Shaping a minibinder for an FkbM methyltransferase domain

This site sets oily side chains among exposed charges, so a binder has to cover the nonpolar patches without stranding the polar groups beside them. One end of the surface is largely acidic loop, and the other is helical, with arginines, asparagines and leucines. The target is an FkbM methyltransferase domain-containing protein from an Acidobacteriota bacterium, and the binder has 68 residues and meets it mainly through two helices. Every structure and binding verdict here comes from computation rather than experiment.

Target sequence: MLKANGIDFKTIVDVGVGNDGTPVLIDLYPTAKHILIEKDTVVFDDIVRRYTSARIEYELIEAKVDEFEPSLNNILKRHKHKWARPCLLKIDIDGLDLQVVRGAVELFPYVDWIMIETTIKLNRLYNKLNFLSGEHKWVLWDIVDPHYGYGRLAQVDLLFCNAGVYEELEQKHNKSYTPIQI

Starting binder: SAYFQSPDFKEALEEHIKNVADSVAYIIKQGLKKGKTPAEIEAKAQKVVRLKTAFFIKDNENVANLLD

Predicted complex (target, then binder):
């Protein structure tokens, strides 16, 4: 897992924060700067209260993120040049996760990890894998946070790392191996 | 392809229609706020709808081809 590898995110871009934020990311990464993107201003007071009381450095952006208008490319055009690395981009938007990440391609050189929610239906899962790994060379590193419905797997989070991060982690792994000599 | 008759595709189509409607509403709201003419707003909305629909078609053709 990311924490077990000693990775301490300096920036978390959290898209689709919900009613009172993302408690697991607050608990795991309290020293990161959290850039929070949420469309529903009715929940903003609860988000502000949660992140301020937890002493999180954060910026809250009101946006209904879209593939084109507004895209993450547009919203974060200047932020990407200023944020500290490593950066996690977490996407959790009902039914729009692929579209949102398609509108974020200009951010990819500044992002080290992408976490994206998916149902396991082929038309949801395959297109996310094809876009991120097939077209943009992100490496599927892990599948986490399983949710079950009616005794079957229904939803997971896909965790991707960029190719440079993958190569670094693979080099550490290979250096820790001592192959058995015959 | 049988995929285009499937419940999974029909669900995706309904979501696409809703997403397009939401995008048009946003473009109108922002265009009015910025003082754009009705013609400018319509042209932008038409372009975004066309592009979103092209991606929707490509995404679902990819799934249909995989299943063949």
């Amino acid at each position: 897992m990311l924490k077990a590898n000693g990775i301490d995110f300096k920036t978390i871009v959290d898209v689709g924060v919900g009613n009172d934020g993302t408690p697991v990311l607050i608990d795991l990464y309290p020293t990161a700067k959290h850039i929070l993107i949420e469309k529903d201003t009715v929940v903003f007071d609860d988000i502000v209260r949660r992140y301020t009381s937890a002493r999180i450095e954060y910026e809250l952006i009101e946006a209904k993120v879209d593939e084109f208008e507004p895209s993450l490319n547009n919203i974060l055009k200047r932020h990407k040049h200023k944020w500290a690395r490593p950066c996690l981009l977490k996407i959790d938007i009902d039914g729009l996760d692929l579209q949102v990440v398609r509108g974020a391609v200009e951010l990819f050189p500044y992002v080290d990890w992408i976490m994206i929610e998916t149902t396991i239906k082929l038309n949801r899962l395959y297109n996310k894998l094809n876009f991120l790994s097939g077209e943009h060379k992100w490496v599927l590193w892990d599948i986490v946070d399983p949710h079950y419905g009616y005794g079957r797997l229904a939803q997971v989070d896909l965790l991707f790392c960029n190719a440079g991060v993958y190569e670094e982690l693979e080099q550490k792994h290979n250096k820790s191996y001592t192959p058995i000599q015959i | 392809s049988a995929y285009f008759q499937s419940p999974d595709f029909k669900e995706a189509l309904e979501e696409h229609i809703k997403n397009v409607a939401d995008s048009v509403a946003y473009i109108i709201k922002q265009g009015l706020k910025k003082g754009k003419t009705p013609a400018e707003i319509e042209a932008k909305a038409q372009k975004v709808v066309r592009l979103k629909t092209a991606f929707f078609i490509k995404d679902n053709e990819n799934v249909a081809n995989l299943l063949d």

Each design is built on, and compared with, the best one so far, called the working design.

Design 1 makes the swap Phe55Asn in the binder's second helix, where the ring rests against target Phe68 and Arg102. The predicted effect on binding is positive. Asn55 still lies against Arg102 and adds a hydrogen bond to target Glu67, so this charged spot probably suits a small amide better than a ring. The hydrogen bond to target Asp66 also passes from binder Asn19 to Ser23, and binder Asp22 loses its salt bridge to target Lys64. This becomes the working design.

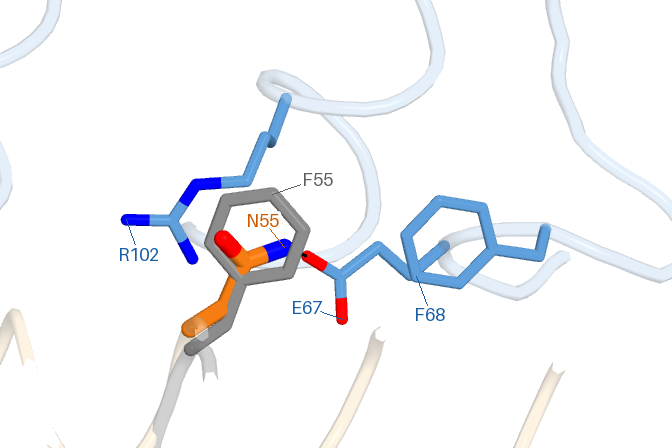
Phe55Asn near target Glu67, Phe68 and Arg102, with the old side chain gray, the new one orange and target residues blue. Each close-up shows one of several predicted models, with close polar atoms joined by dashes; the discussion ignores those that don't recur across predictions.

Design 2 pairs Tyr3Lys with Lys58Tyr. Tyr3, in the binder's opening loop, lies against target Asn123 and hydrogen-bonds to it, while Lys58 forms a salt bridge with target Glu135. In this variant, predicted recognition of the target is far poorer. Lys3 finds no lasting partner, Tyr58 meets Glu135 with a neutral hydrogen bond and packing, and binder Asp8 loses its bridge to target Lys121. The lost hold on Asn123 or the lost charge pairs could be responsible. Both swaps are dropped.

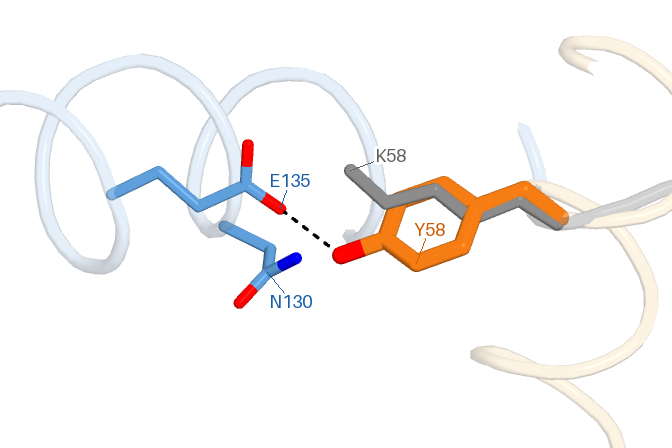
Lys58Tyr beside target Asn130 and Glu135.

Design 3 combines Ala12Tyr and Glu42Lys. Ala12, in the first helix, only grazes target Asn123 and Arg124, and Glu42 has no regular contact with the target. Per the run's predictions, the pair appears to boost binding. Tyr12 now lies against both target residues, while Lys42 stays clear of the interface. A ring filling the space alanine left is the likelier cause, though the charge reversal may contribute. Both swaps enter the working design.

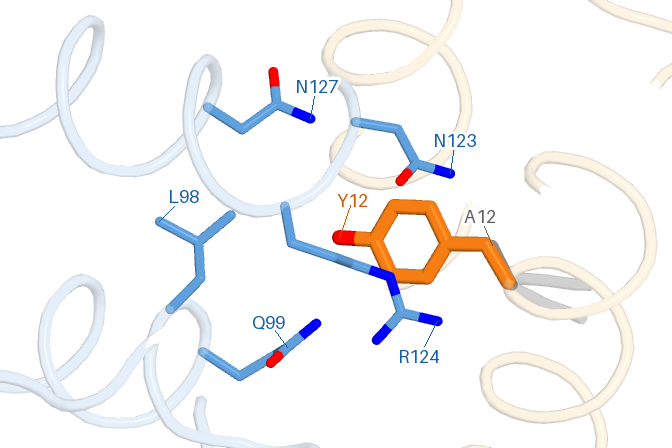
Ala12Tyr among target Leu98, Gln99, Asn123, Arg124 and Asn127.

Design 4 tries Glu15Ser and Lys44Ser, at residues that form salt bridges with target Arg124 and Glu69, respectively. Note: the swaps are expected to leave the complex about as stable as before. Both serines hardly reach the target, but binder Tyr26 gains contact with target Lys64, and binder Val48 with Glu69. The bridges may be worth little, as is common where water competes, or the new packing may offset them. Neither swap is kept.

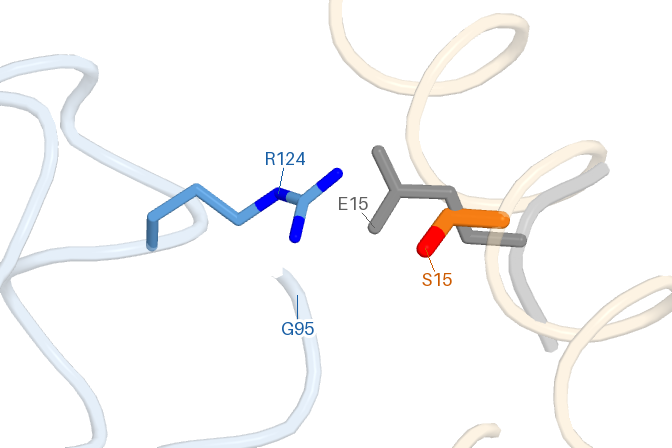
Glu15Ser near target Gly95 and Arg124.

Design 5 brings Tyr26Trp and Leu51Asp. Tyr26 leans on target Glu69 and Pro70, and Leu51 on target Phe68. Flag on this pair: probably little change in predicted affinity. Trp26 sits against target Lys64 instead, and Asp51 still touches Phe68. Elsewhere, new hydrogen bonds to target Gly95 and Asn127 may balance losses that include the bridge from binder Lys58 to Glu135. The working design stays as it is.

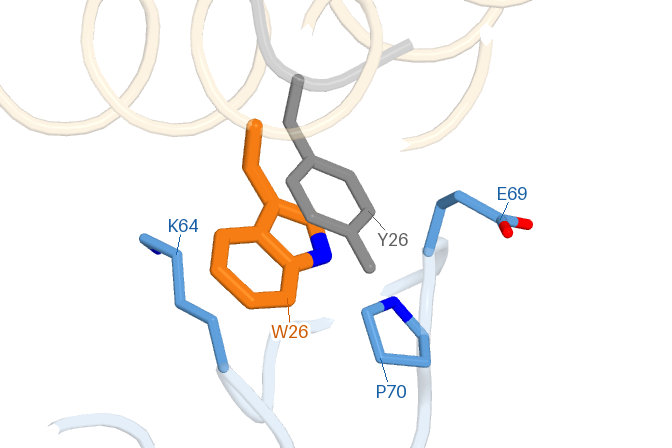
Tyr26Trp with target Lys64, Glu69 and Pro70.

Design 6 carries Leu51Phe and Asp59His. Leu51 touches target Phe68, and Asp59 pairs with target Arg102 while resting on Asn127. The computed effect on binding is negative. Phe51 keeps the Phe68 contact, and His59 lies against target Leu98, Arg102 and Asn127, with a backbone hydrogen bond to the last. The salt bridge is gone, however, and a mostly neutral histidine is plausibly a poor substitute beside arginine. The bulkier residue at 51 could share the blame, and both are discarded.

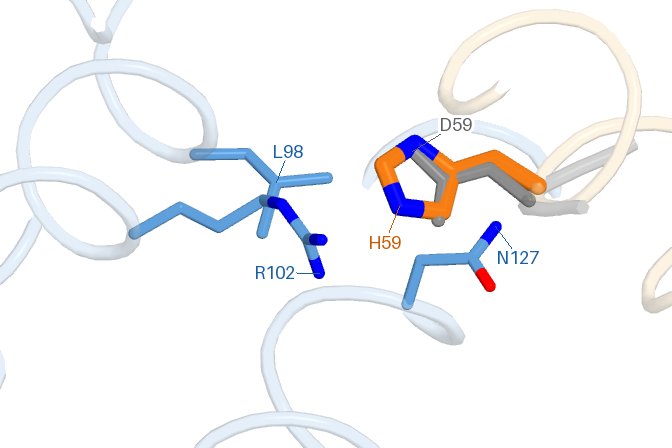
Asp59His beside target Leu98, Arg102 and Asn127.

Design 7 swaps two lysines, Lys44Arg and Lys52Arg. Lys44 bridges to target Glu69, and Lys52 bridges to target Asp66 while lying along Glu67 and Phe68. In this variant, modelled recognition roughly equals that of the working design. Both arginines preserve the bridges and Arg52 keeps the packing, which suggests that either long cation serves at 52. Other contacts come and go, and the lysines are retained.

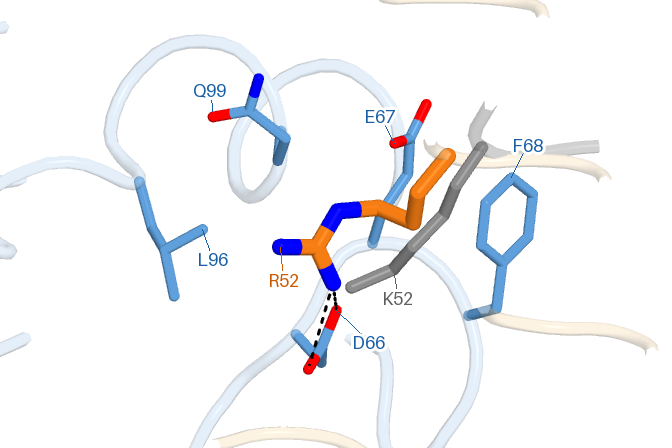
Lys52Arg with target Asp66, Glu67, Phe68, Leu96 and Gln99.

Design 8 makes the single swap Leu51Ser, at the residue lying against target Phe68. Per the run, it appears about neutral for predicted binding. Ser51 still touches the ring, and nothing else changes. Leucine's greasy bulk seems to add little here, but the swap brings no gain and is not adopted.

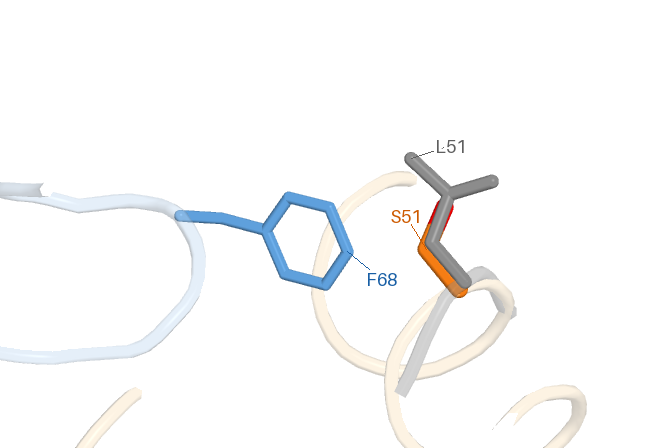
Leu51Ser next to target Phe68.

Design 9 joins Glu11Leu with Val63Thr. Glu11 forms salt bridges with target Lys121 and Arg124, and Val63 sits against target Leu122 and Asn123. Note: the pair is expected to leave the strength of the complex essentially unchanged. Leu11 only brushes Arg124, while Thr63 gives up Leu122 and hydrogen-bonds to target Asn127. That bond may offset the losses, or the bridges may matter little. Neither swap goes forward.

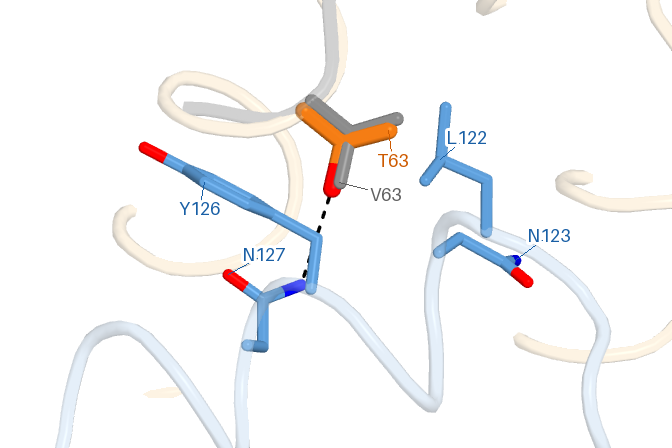
Val63Thr among target Leu122, Asn123, Tyr126 and Asn127.

Design 10 tests Asp22Asn with Leu66Met. Asp22 just reaches target Lys64, and binder Leu66 nestles against target Leu122 and Tyr126. Flag on this pair: possible large loss of predicted affinity. The binder shifts, neither new residue holds a contact, and binder Lys44 parts from target Glu69. Leucine's compact shape may anchor this end better than flexible methionine, although losing the charge at 22 could also matter. Both are rejected.

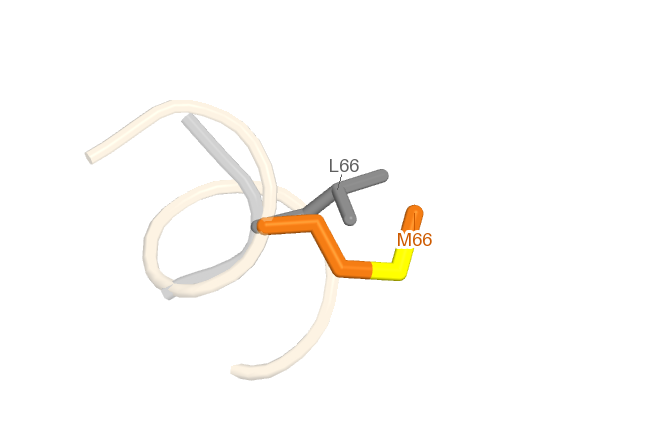
Leu66Met, with the old binder laid onto the new pose and no target residue close enough to draw.

Design 11 is Tyr12Pro alone, at the ring covering target Asn123 and Arg124. The predicted effect on binding is negative. Pro12 scarcely meets Asn123, binder Tyr3 lets go of that same residue, and binder Asn19 leaves target Leu96. Proline removes the ring and cannot donate a helical backbone hydrogen bond, so it probably disturbs the first helix as well. Tyr12 stays.

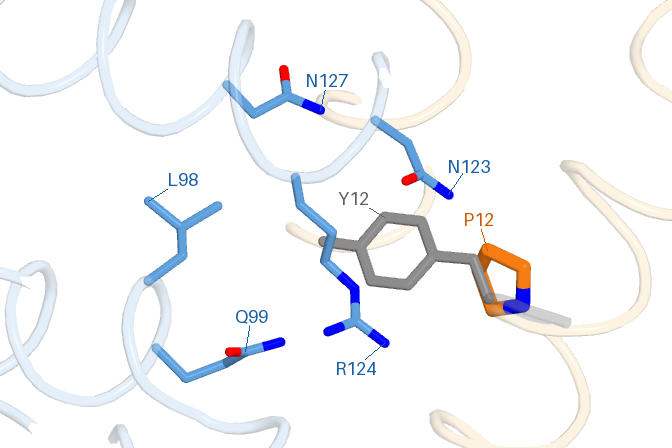
Tyr12Pro among target Leu98, Gln99, Asn123, Arg124 and Asn127.

Design 12 couples Lys44Leu and Glu61Gln. Lys44 both lies against target Glu69 and pairs with its charge, whereas Glu61 has no lasting target contact. In this variant, predicted recognition is improved over the working design. Leu44 keeps the packing without the bridge, binder Tyr26 gains target Lys64, and Gln61 remains out of contact. With the earlier serine and arginine results, this suggests that 44 needs no charge, though the gain cannot be assigned to one swap. Both join the working design.

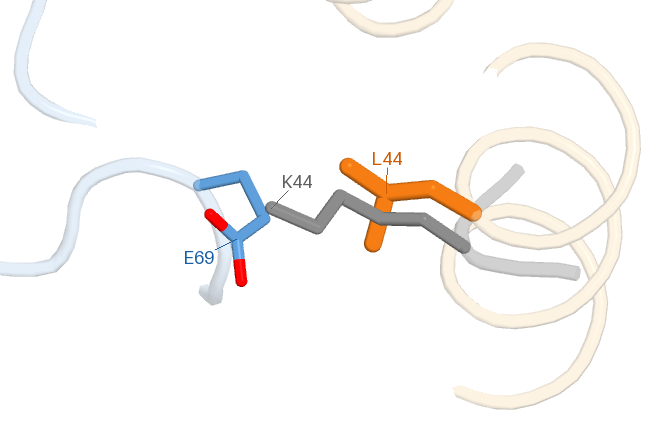
Lys44Leu beside target Glu69.

Design 13 introduces Asn19Gln and Ser23Tyr. Asn19 rests on target Leu96, and Ser23 hydrogen-bonds to target Asp66. Per the run, the pair appears to compromise predicted binding severely. Gln19 adds a hydrogen bond to the target's Gly95 backbone, and Tyr23 spreads over target Lys64, Asp66 and Glu69, bonding to the Glu69 backbone. Yet the Asp66 hydrogen bond disappears, and binder Lys52 and Asn55 lose packing on target Glu67 and Arg102. The larger side chains may crowd the loop and unseat the second helix. Neither is kept.

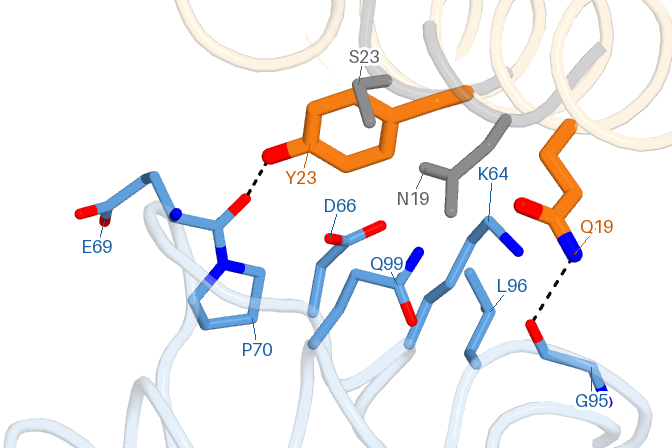
Asn19Gln and Ser23Tyr with target Lys64, Asp66, Glu69, Gly95 and Leu96.

Design 14 makes only Leu51Ile, again opposite target Phe68. Note: this swap is expected to weaken the complex. Ile51 still meets the ring, but neighboring Lys52 comes away from target Glu67 and Phe68. Since serine is tolerated here, the likely trouble is shape, with branching close to the backbone disturbing that neighbor. Leu51 stays.

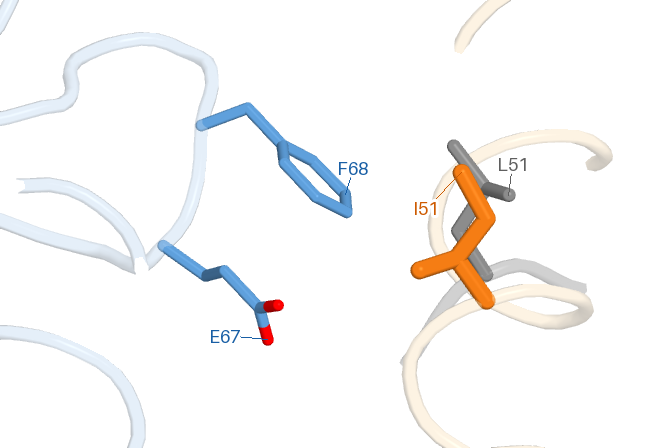
Leu51Ile near target Glu67 and Phe68.

Design 15 pairs Glu11Asp with Leu67Phe. Glu11 bridges to target Lys121 and Arg124, and binder Leu67 touches target Leu122. Flag on these swaps: likely no real change in predicted affinity. The shorter Asp11 reaches only Lys121, Phe67 keeps Leu122, and nearby binder residues gain contacts with target Lys121, Gly95 and Asn127. Both positions seem to have some latitude, and the working design is unchanged.

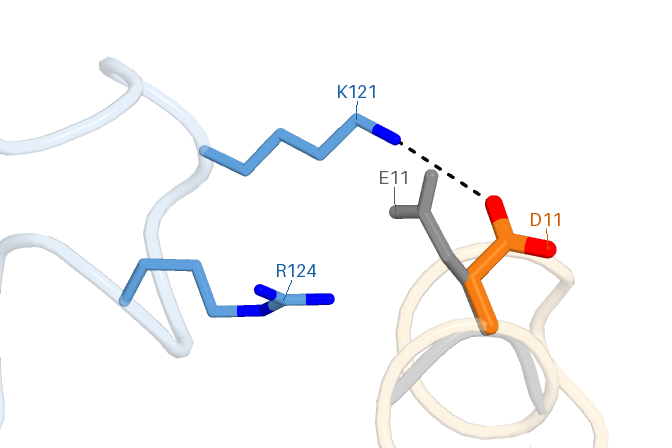
Glu11Asp with target Lys121 and Arg124.

Design 16 combines Asp22Glu and Leu51Gln. Asp22 sits at the edge of contact with target Lys64, and Leu51 lies on target Phe68. The computed effect on binding is strongly negative. The new residues make much the same contacts, but the binder shifts, with its Lys52 leaving target Glu67 and its Leu66 leaving target Leu122. The local contacts do not explain the shift. Both designs that alter Asp22 move and fare badly, though each carries a second swap. This pair is dropped.

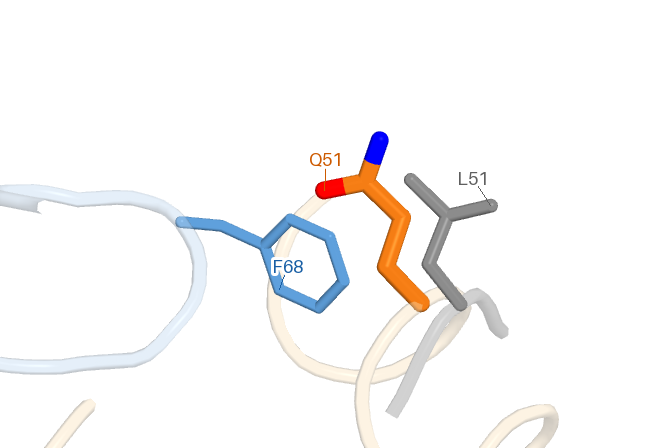
Leu51Gln next to target Phe68.

The best design overall is design 12, which carries Ala12Tyr, Glu42Lys, Lys44Leu, Phe55Asn and Glu61Gln. Its interface is modelled with confidence, and its predicted binding is far better than that of the starting binder.

Final binder: SAYFQSPDFKEYLEEHIKNVADSVAYIIKQGLKKGKTPAEIKALAQKVVRLKTANFIKDNQNVANLLD

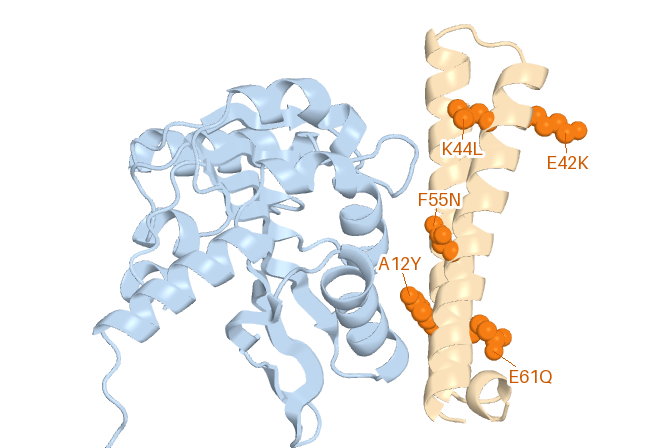
The final complex, with the target pale blue, the binder pale orange and the side chains that differ from the start as orange spheres.

Along the target's acidic loop, the predictions favor a long cation at binder position 52 for Asp66, a small hydrogen-bonding residue at 23, also for Asp66, and an asparagine at 55 between Glu67 and Arg102. On the helical side, they favor an acid at 59 for Arg102, tyrosines at 3 and 12 around Asn123, and leucine at 66 against Leu122 and Tyr126. The case for 55 rests on a single swap and 12 has partial support from one, while the rest is inferred from paired swaps. Positions 11, 15 and 44 appear able to give up their salt bridges, and leucine at 44 is part of the best design.

The predictions argue against proline at 12, isoleucine at 51 and enlarging 19 and 23 together, and they suggest caution in changing Asp22 or Lys58. Extra contacts at a swapped residue count for little in these models when the rest of the interface loosens.